# Shaping a minibinder for a Thermogladius exosome protein

The starting design is a helical, 67-residue minibinder that rests two of its helices against an exosome protein from Thermogladius, or possibly one domain of it.

Target sequence: MERGRKEEVKLGVKEVEVSTHCHATEDCSRVLVALHNVIPAELRDRVRVEEEDLEGFYGNRIKVMKIRVGEKGVLENILRNLGKTDRSLLNASLDLRFDGRTGRFFIRLDKQSLFQGKFVLNDADDVVKVVVHFKGLKNVNELRSLLDSIPGE

Starting binder: GLSEEDRFRLYNFFDYWYDYYRSRGADLDEFARAFRPTLRELAADGVFSEEEAEELFEAYLEAERRQ

Folding the sequences together gives this model.
Amino acid sequence: MERGRKEEVKLGVKEVEVSTHCHATEDCSRVLVALHNVIPAELRDRVRVEEEDLEGFYGNRIKVMKIRVGEKGVLENILRNLGKTDRSLLNASLDLRFDGRTGRFFIRLDKQSLFQGKFVLNDADDVVKVVVHFKGLKNVNELRSLLDSIPGE
Amino acid sequence: GLSEEDRFRLYNFFDYWYDYYRSRGADLDEFARAFRPTLRELAADGVFSEEEAEELFEAYLEAERRQ
Repeated sequence: MERGRKEEVKLGVKEVEVSTHCHATEDCSRVLVALHNVIPAELRDRVRVEEEDLEGFYGNRIKVMKIRVGEKGVLENILRNLGKTDRSLLNASLDLRFDGRTGRFFIRLDKQSLFQGKFVLNDADDVVKVVVHFKGLKNVNELRSLLDSIPGE
Repeated sequence: GLSEEDRFRLYNFFDYWYDYYRSRGADLDEFARAFRPTLRELAADGVFSEEEAEELFEAYLEAERRQ
């Protein structure tokens, strides 16, 4: 009974957007693998990759690749697979990553590591960016409680 | 205590967030004061001791001052 209430309150995920760029110098099939590896295996057949071709500041071609998923399982997958150090860094910086006005929370993951199936936090420009949009989550303390309920490695 | 990998990860963590604060007009002292709560949270889960986290942060700040 009490466990059931906690589960219903804990994960009000409206959408998870997972996105990255494939630069002209990169193999986009490898970048696409990195993007898909964020998605739990059981969901991969049910997601669609949205692609858009852009022109960078210097005229170079960039392909933007996105997956949008209305499943809490994506966030849970990331948190289960982050190592202890990365989970600690993430948890310490929640107030810097969460916008309480929009209910959006972001995580940046290392692109090369993801290609190899490893989840490594990488706060940098060229990453796989994860944006989690929550329903009704209004402050960092609620977010912290929610994330604490999902075990890491 | 910390492994070389963990020290590198903390350095990059501090450097990313200092760059974030700096882009919003903060100097290093303002960043250091504003970042103290985050540093304390970093120690809360027992992965890093408060002393280790503080030592690394002070070393980072000192290195930045010399630039």

All structures and outcomes here are computed rather than measured, with each effect based on a score for the predicted interface.

Residues numbered up to 67 are the binder's in what follows, and higher numbers are the target's. On the first helix, D6 hydrogen-bonds to T85, R9 forms a salt bridge with D86, and F13 lies against L89 and S93. W17 covers L96 and R97, while Y16 touches D123 in a target loop. On the second helix, E41 meets A92, L42 nestles against S88, L89 and A92, and D45 hydrogen-bonds to S88.

## 1. Y16H+W17Q+D45P

Problem: What happens when Y16H+W17Q+D45P replaces two aromatics and an aspartate?

Solution: The candidate is computed to be unfavorable. It has no reliable placement on the target, so any explanation is tentative. Glutamine may cover L96 and R97 less well than tryptophan, and proline could distort the second helix while giving up the bond to S88.

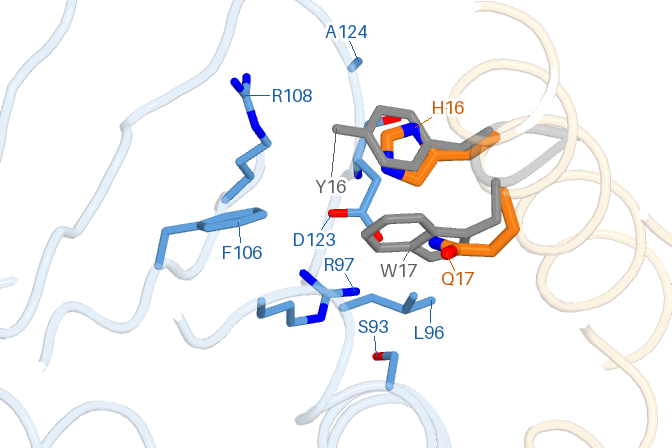
Y16H and W17Q, overlaid on the earlier pose near L96, R97 and D123, with old side chains gray, new ones orange and target residues blue. Dashes in these pictures mark polar contacts in a single prediction; some don't hold up in repeat predictions, and the text doesn't count them.

## 2. R9V+E41K+L42M

Problem: How does the starting design respond to R9V+E41K+L42M?

Solution: This combination is inferior by the score, and its position on the target is uncertain. Valine cannot reproduce the salt bridge from R9 to D86, a plausible cost, though the two changes beside A92 may contribute.

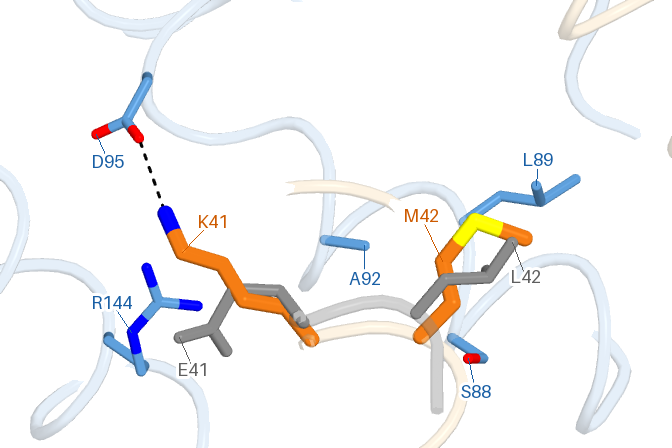
L42M and E41K beside target S88, L89 and A92.

## 3. L42S+F48M

Problem: Does L42S+F48M suit the second helix and the loop after it?

Solution: The pair is predicted to be damaging, so the starting design stays. No dependable binding arrangement emerges. F48 only grazed T85 and S88, but L42 sat against L89 and A92, a nonpolar patch that a small, polar serine probably covers poorly.

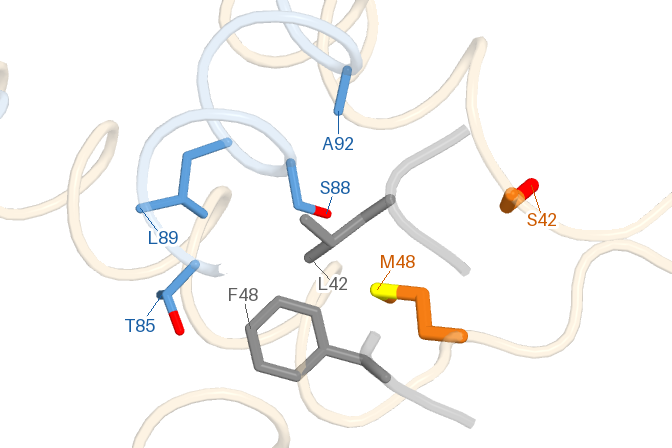
L42S and F48M, overlaid on the earlier pose near T85, S88, L89 and A92.

## 4. Y16Q+Y20R

Problem: What comes of exchanging two first-helix tyrosines in Y16Q+Y20R?

Solution: The result is computed to be highly favorable and becomes the best design so far. Where Y16 simply leaned on D123, Q16 hydrogen-bonds to N122 and the D123 backbone. Y20 had no consistent partner, whereas R20 forms a salt bridge with D125 and lies against D123 and the similarly charged R108. W17 also gains a hydrogen bond to D123.

This polar, acidic loop seems to suit hydrogen-bond donors and a well-placed positive charge, although the two changes cannot be credited separately.

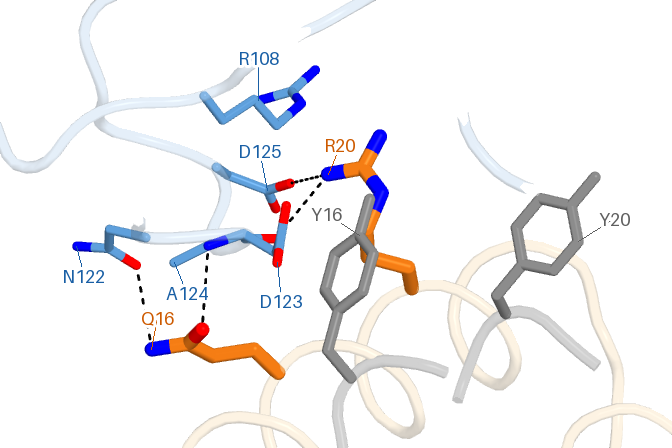
Y16Q and Y20R with target R108, N122, D123 and D125.

## 5. L10V+F13L+E41D

Problem: With Q16 and R20 carried forward, how do the smaller side chains of L10V+F13L+E41D fare?

Solution: They are predicted to be severely damaging, and the binder can no longer be placed with confidence. F13 rested on L89, L10 brushed it, and E41 touched A92. Shrinking all three may leave that nonpolar surface underfilled.

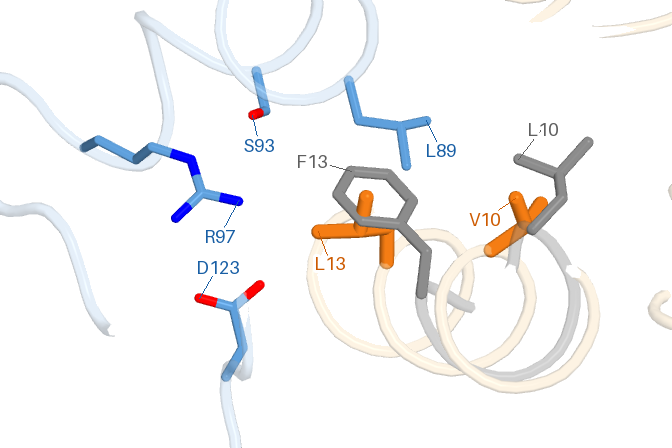
F13L and L10V near target L89 and S93.

## 6. E41A+V47L

Problem: What does E41A+V47L do by trimming one side chain and lengthening another?

Solution: It is predicted to be tolerated, scoring about the same, and is not kept. A41 still touches A92, suggesting that this contact needs no charge. In the binder's loop, L47 meets T85 and S88 where valine met K84 and S88, apparently an even trade.

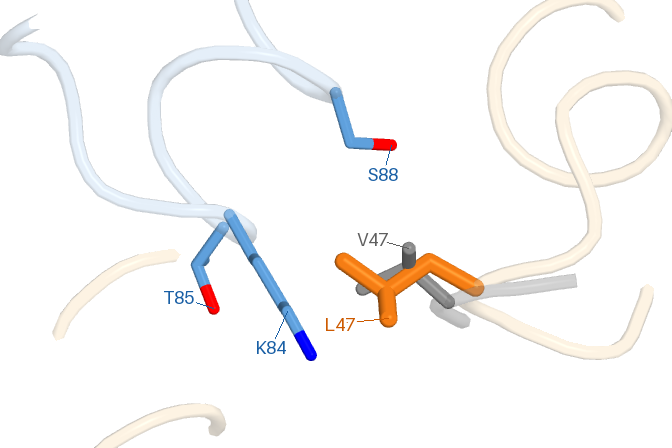
V47L beside target K84, T85 and S88.

## 7. Q16K+E41F+F48L

Problem: How does Q16K+E41F+F48L compare with the best design so far?

Solution: By the score, it is far inferior. K16 touches D123 and A124 without glutamine's hydrogen bonds, so positive charge alone may not satisfy the acidic loop. L48 loses the contacts F48 made with T85 and L89. F41 reaches R144 as well as A92, but any benefit appears outweighed.

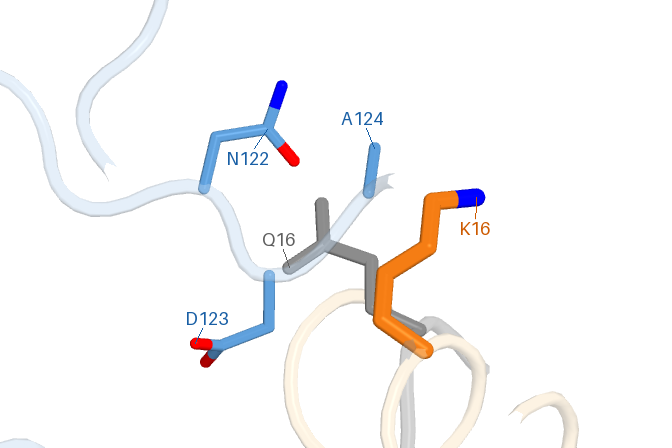
Q16K against target N122, D123 and A124.

## 8. D6G+R9Q+Y21F

Problem: What follows when D6G+R9Q+Y21F removes two charges and a hydroxyl?

Solution: The outcome is computed to be strongly unfavorable. The binder adopts a different pose, with Q9 hydrogen-bonding to D95, G6 skimming D95 and L96, and F21 lacking a regular partner. The former links from D6 to T85 and R9 to D86 may have helped set its orientation.

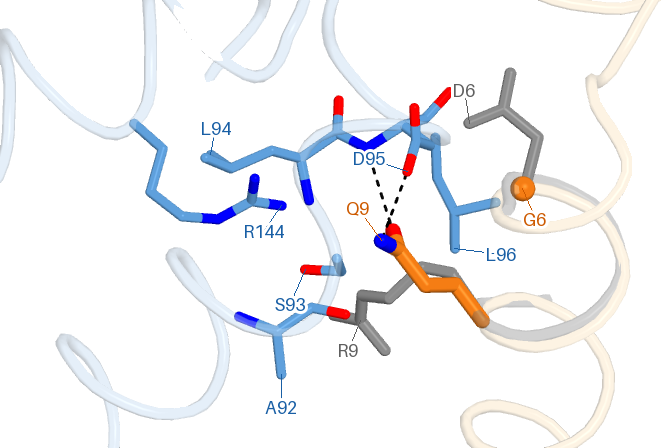
R9Q and D6G near target D95 and L96, with the old binder overlaid on the new pose.

## 9. L10K+Q16R

Problem: Does the added positive charge of L10K+Q16R suit this target?

Solution: It is predicted to be very damaging. No trustworthy pose is available to show why. Lysine would bring a charge near hydrophobic L89, and arginine may be too long to repeat the bonds from Q16 to N122 and D123.

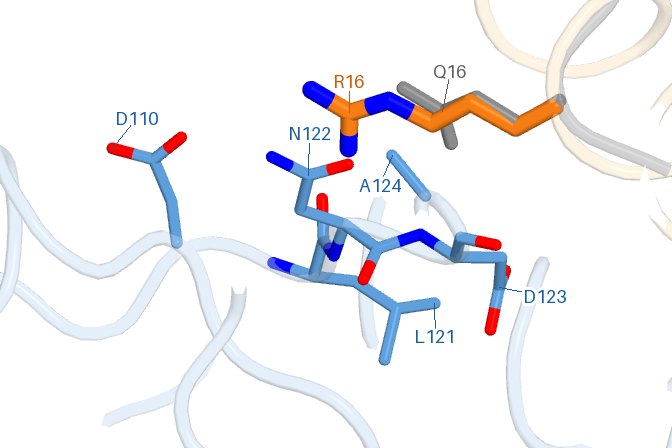
Q16R, overlaid on the earlier pose near N122, D123 and A124.

## 10. E41A+L42V+D45E

Problem: What is the effect of reshaping the second helix with E41A+L42V+D45E?

Solution: This candidate is superior by the score, and all three changes join the best design so far. A41 still meets A92, and V42 retains leucine's contacts with L89 and A92. D45 hydrogen-bonded to S88, while the longer E45 lies along S88 and bonds to N91. F13 also regains its contact with S93, though a few others lapse. Glutamate's reach may help, but no candidate isolates it.

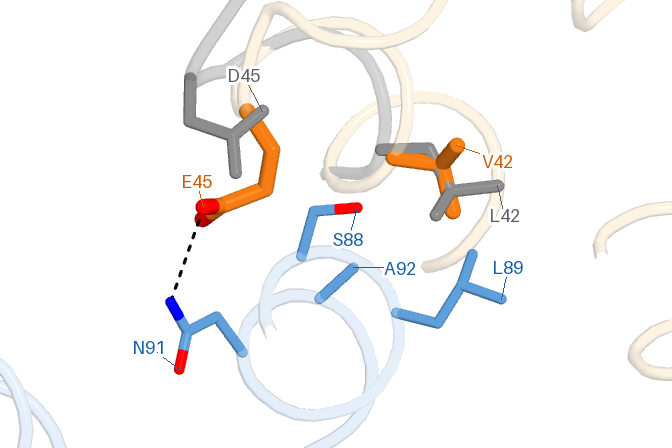
L42V and D45E with target S88, L89, N91 and A92.

## 11. E4A+Q16N+V42L

Problem: How does this updated design take E4A+Q16N+V42L?

Solution: The set is computed to be unfavorable. Asparagine keeps the amide but is one carbon shorter, and N16 touches D123 and A124 without the hydrogen bonds of Q16, suggesting that reach matters. L42 adds a contact with S88, and position 4 has no lasting contact in either form.

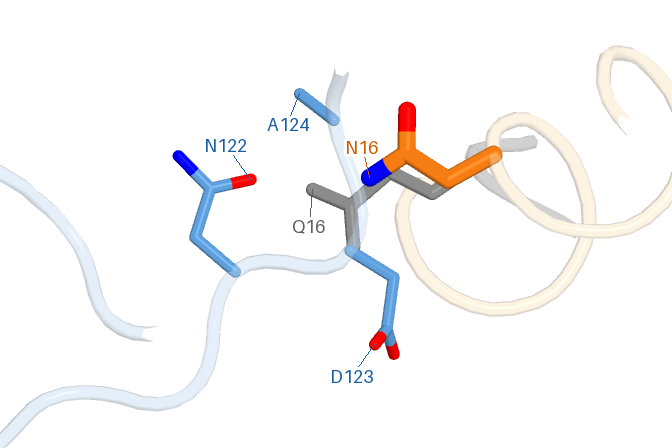
Q16N beside target N122, D123 and A124.

## 12. W17F+R20Y+E62A

Problem: Where does W17F+R20Y+E62A leave the design?

Solution: It ends up markedly inferior by the score. F17 still touches L96 and D123, but loses R97 and lacks the ring NH that lets tryptophan bond to D123. Y20 gives up arginine's links to D123 and D125. Position 62 makes no regular target contact, so the polar losses are the likelier cause.

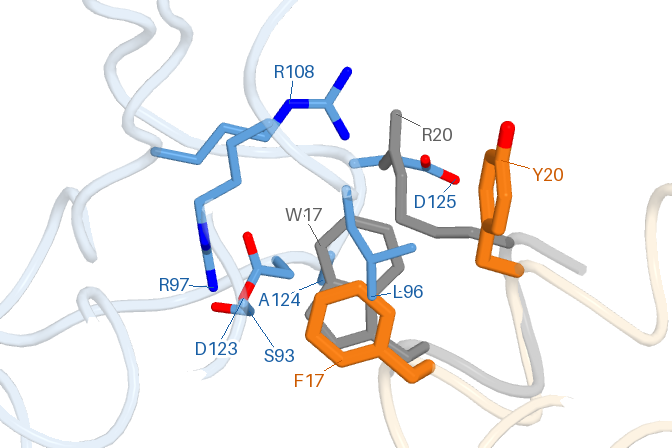
W17F and R20Y among target L96, R97, R108, D123 and D125.

## 13. R9K+A41V

Problem: Do the conservative changes R9K+A41V make a difference?

Solution: Yes, they are predicted to be damaging. K9 keeps the salt bridge to D86 and V41 still meets A92, so the local contacts do not explain the drop. Elsewhere, V47 shifts from S88 to T85 and R20 loses its bridge to D125, with uncertain consequences.

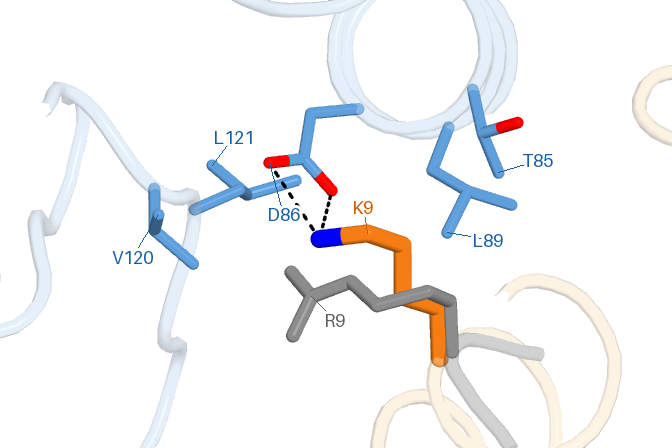
R9K near target T85, D86 and L121.

## 14. E4P+N12R

Problem: What happens when E4P+N12R alters two positions without regular target partners?

Solution: The effect is computed to be roughly neutral, and neither change is carried forward. P4 remains unengaged, while R12 gains a hydrogen bond to the L121 backbone. That gain may be offset as Q16 loses its packing against N122 and R20 its bridge to D125.

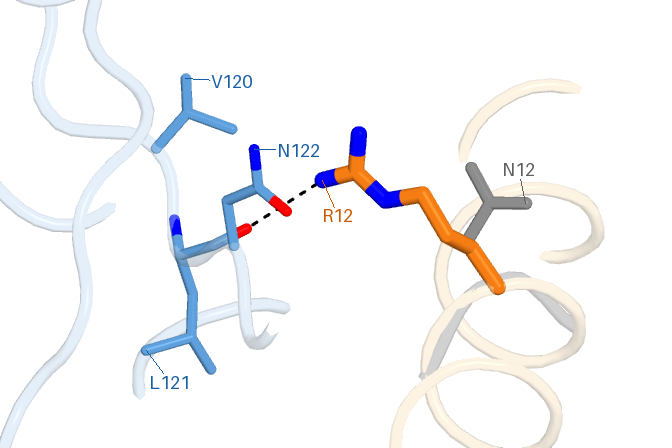
N12R alongside target V120, L121 and N122.

## 15. D6E+F13Y+V47S

Problem: How does the target's helical surface receive D6E+F13Y+V47S?

Solution: The changes are computed to be highly unfavorable. Y13 adds hydrogen bonds to S93 and the L89 backbone, but E6 hardly reaches T85, and S47 loses valine's contacts with K84 and S88. The links from E45 to N91 and R20 to D125 also vanish. The new bonds apparently do not repay the disruption around them.

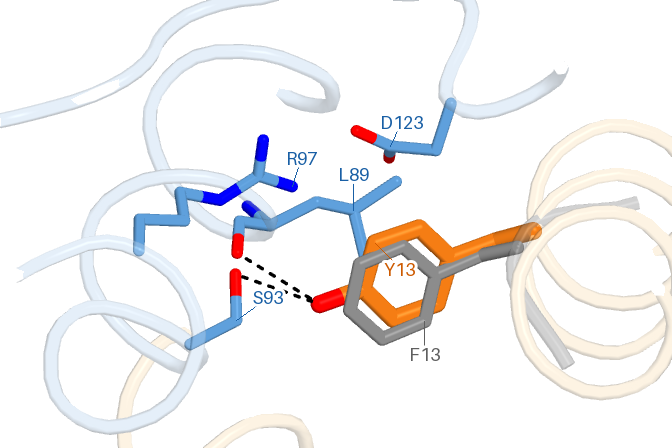
F13Y next to target L89 and S93.

## 16. Q16Y+E45S+E52D

Problem: What does Q16Y+E45S+E52D do with one change in each helix?

Solution: It is far inferior by the score. Y16 bonds to R108 instead of N122 and the D123 backbone, and W17 loses its hold on D123. S45 only brushes S88 and no longer reaches N91, while position 52 stays uninvolved. Losing polar contacts at two separate sites probably accounts for the decline.

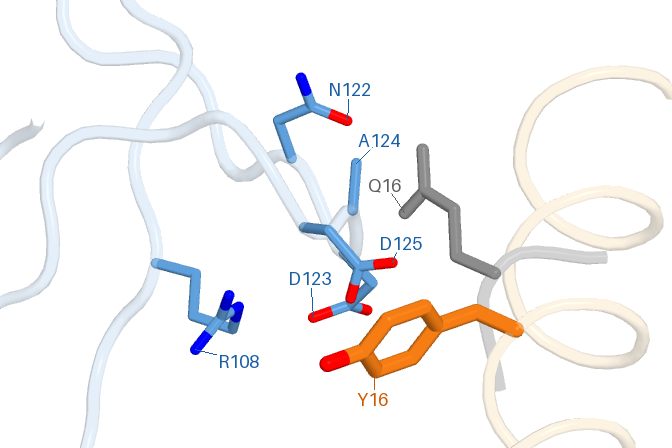
Q16Y with target R108, N122 and D123.

## What this target wants

The overall best is candidate 10, which carries Y16Q+Y20R+E41A+L42V+D45E. It is far superior to the start by the score, and its interface is predicted with confidence.

Final binder: GLSEEDRFRLYNFFDQWYDRYRSRGADLDEFARAFRPTLRAVAAEGVFSEEEAEELFEAYLEAERRQ

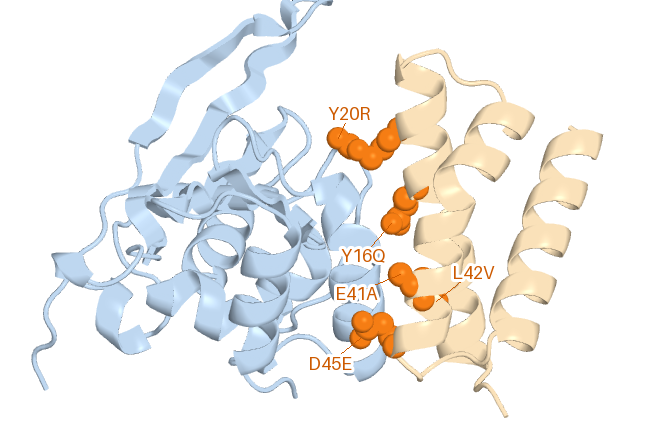
The whole final complex, with the target pale blue, the binder pale orange and the side chains that differ from the start as orange spheres.

The predictions favor a nonpolar center over the target's L89, A92 and L96, supplied by aromatic F13, W17 and F35 and compact A41 and V42. Position 41 appears not to need a charge, and position 47, beside S88, seems to accept valine or leucine.

Around that center, they favor polar side chains of suitable length. Q16, the ring NH of W17 and positively charged R20 engage the loop from N122 to D125. D6 and R9 pair with T85 and D86, and E45 reaches N91.

Because the changes came in groups, lessons about single positions remain inferences. Still, every candidate that replaces Q16 scores lower, whether with lysine, arginine, asparagine or tyrosine. The predictions also argue against shrinking the aromatics at 13 and 17, removing the charge at 9, putting serine at 42, 45 or 47, and placing proline in the second helix.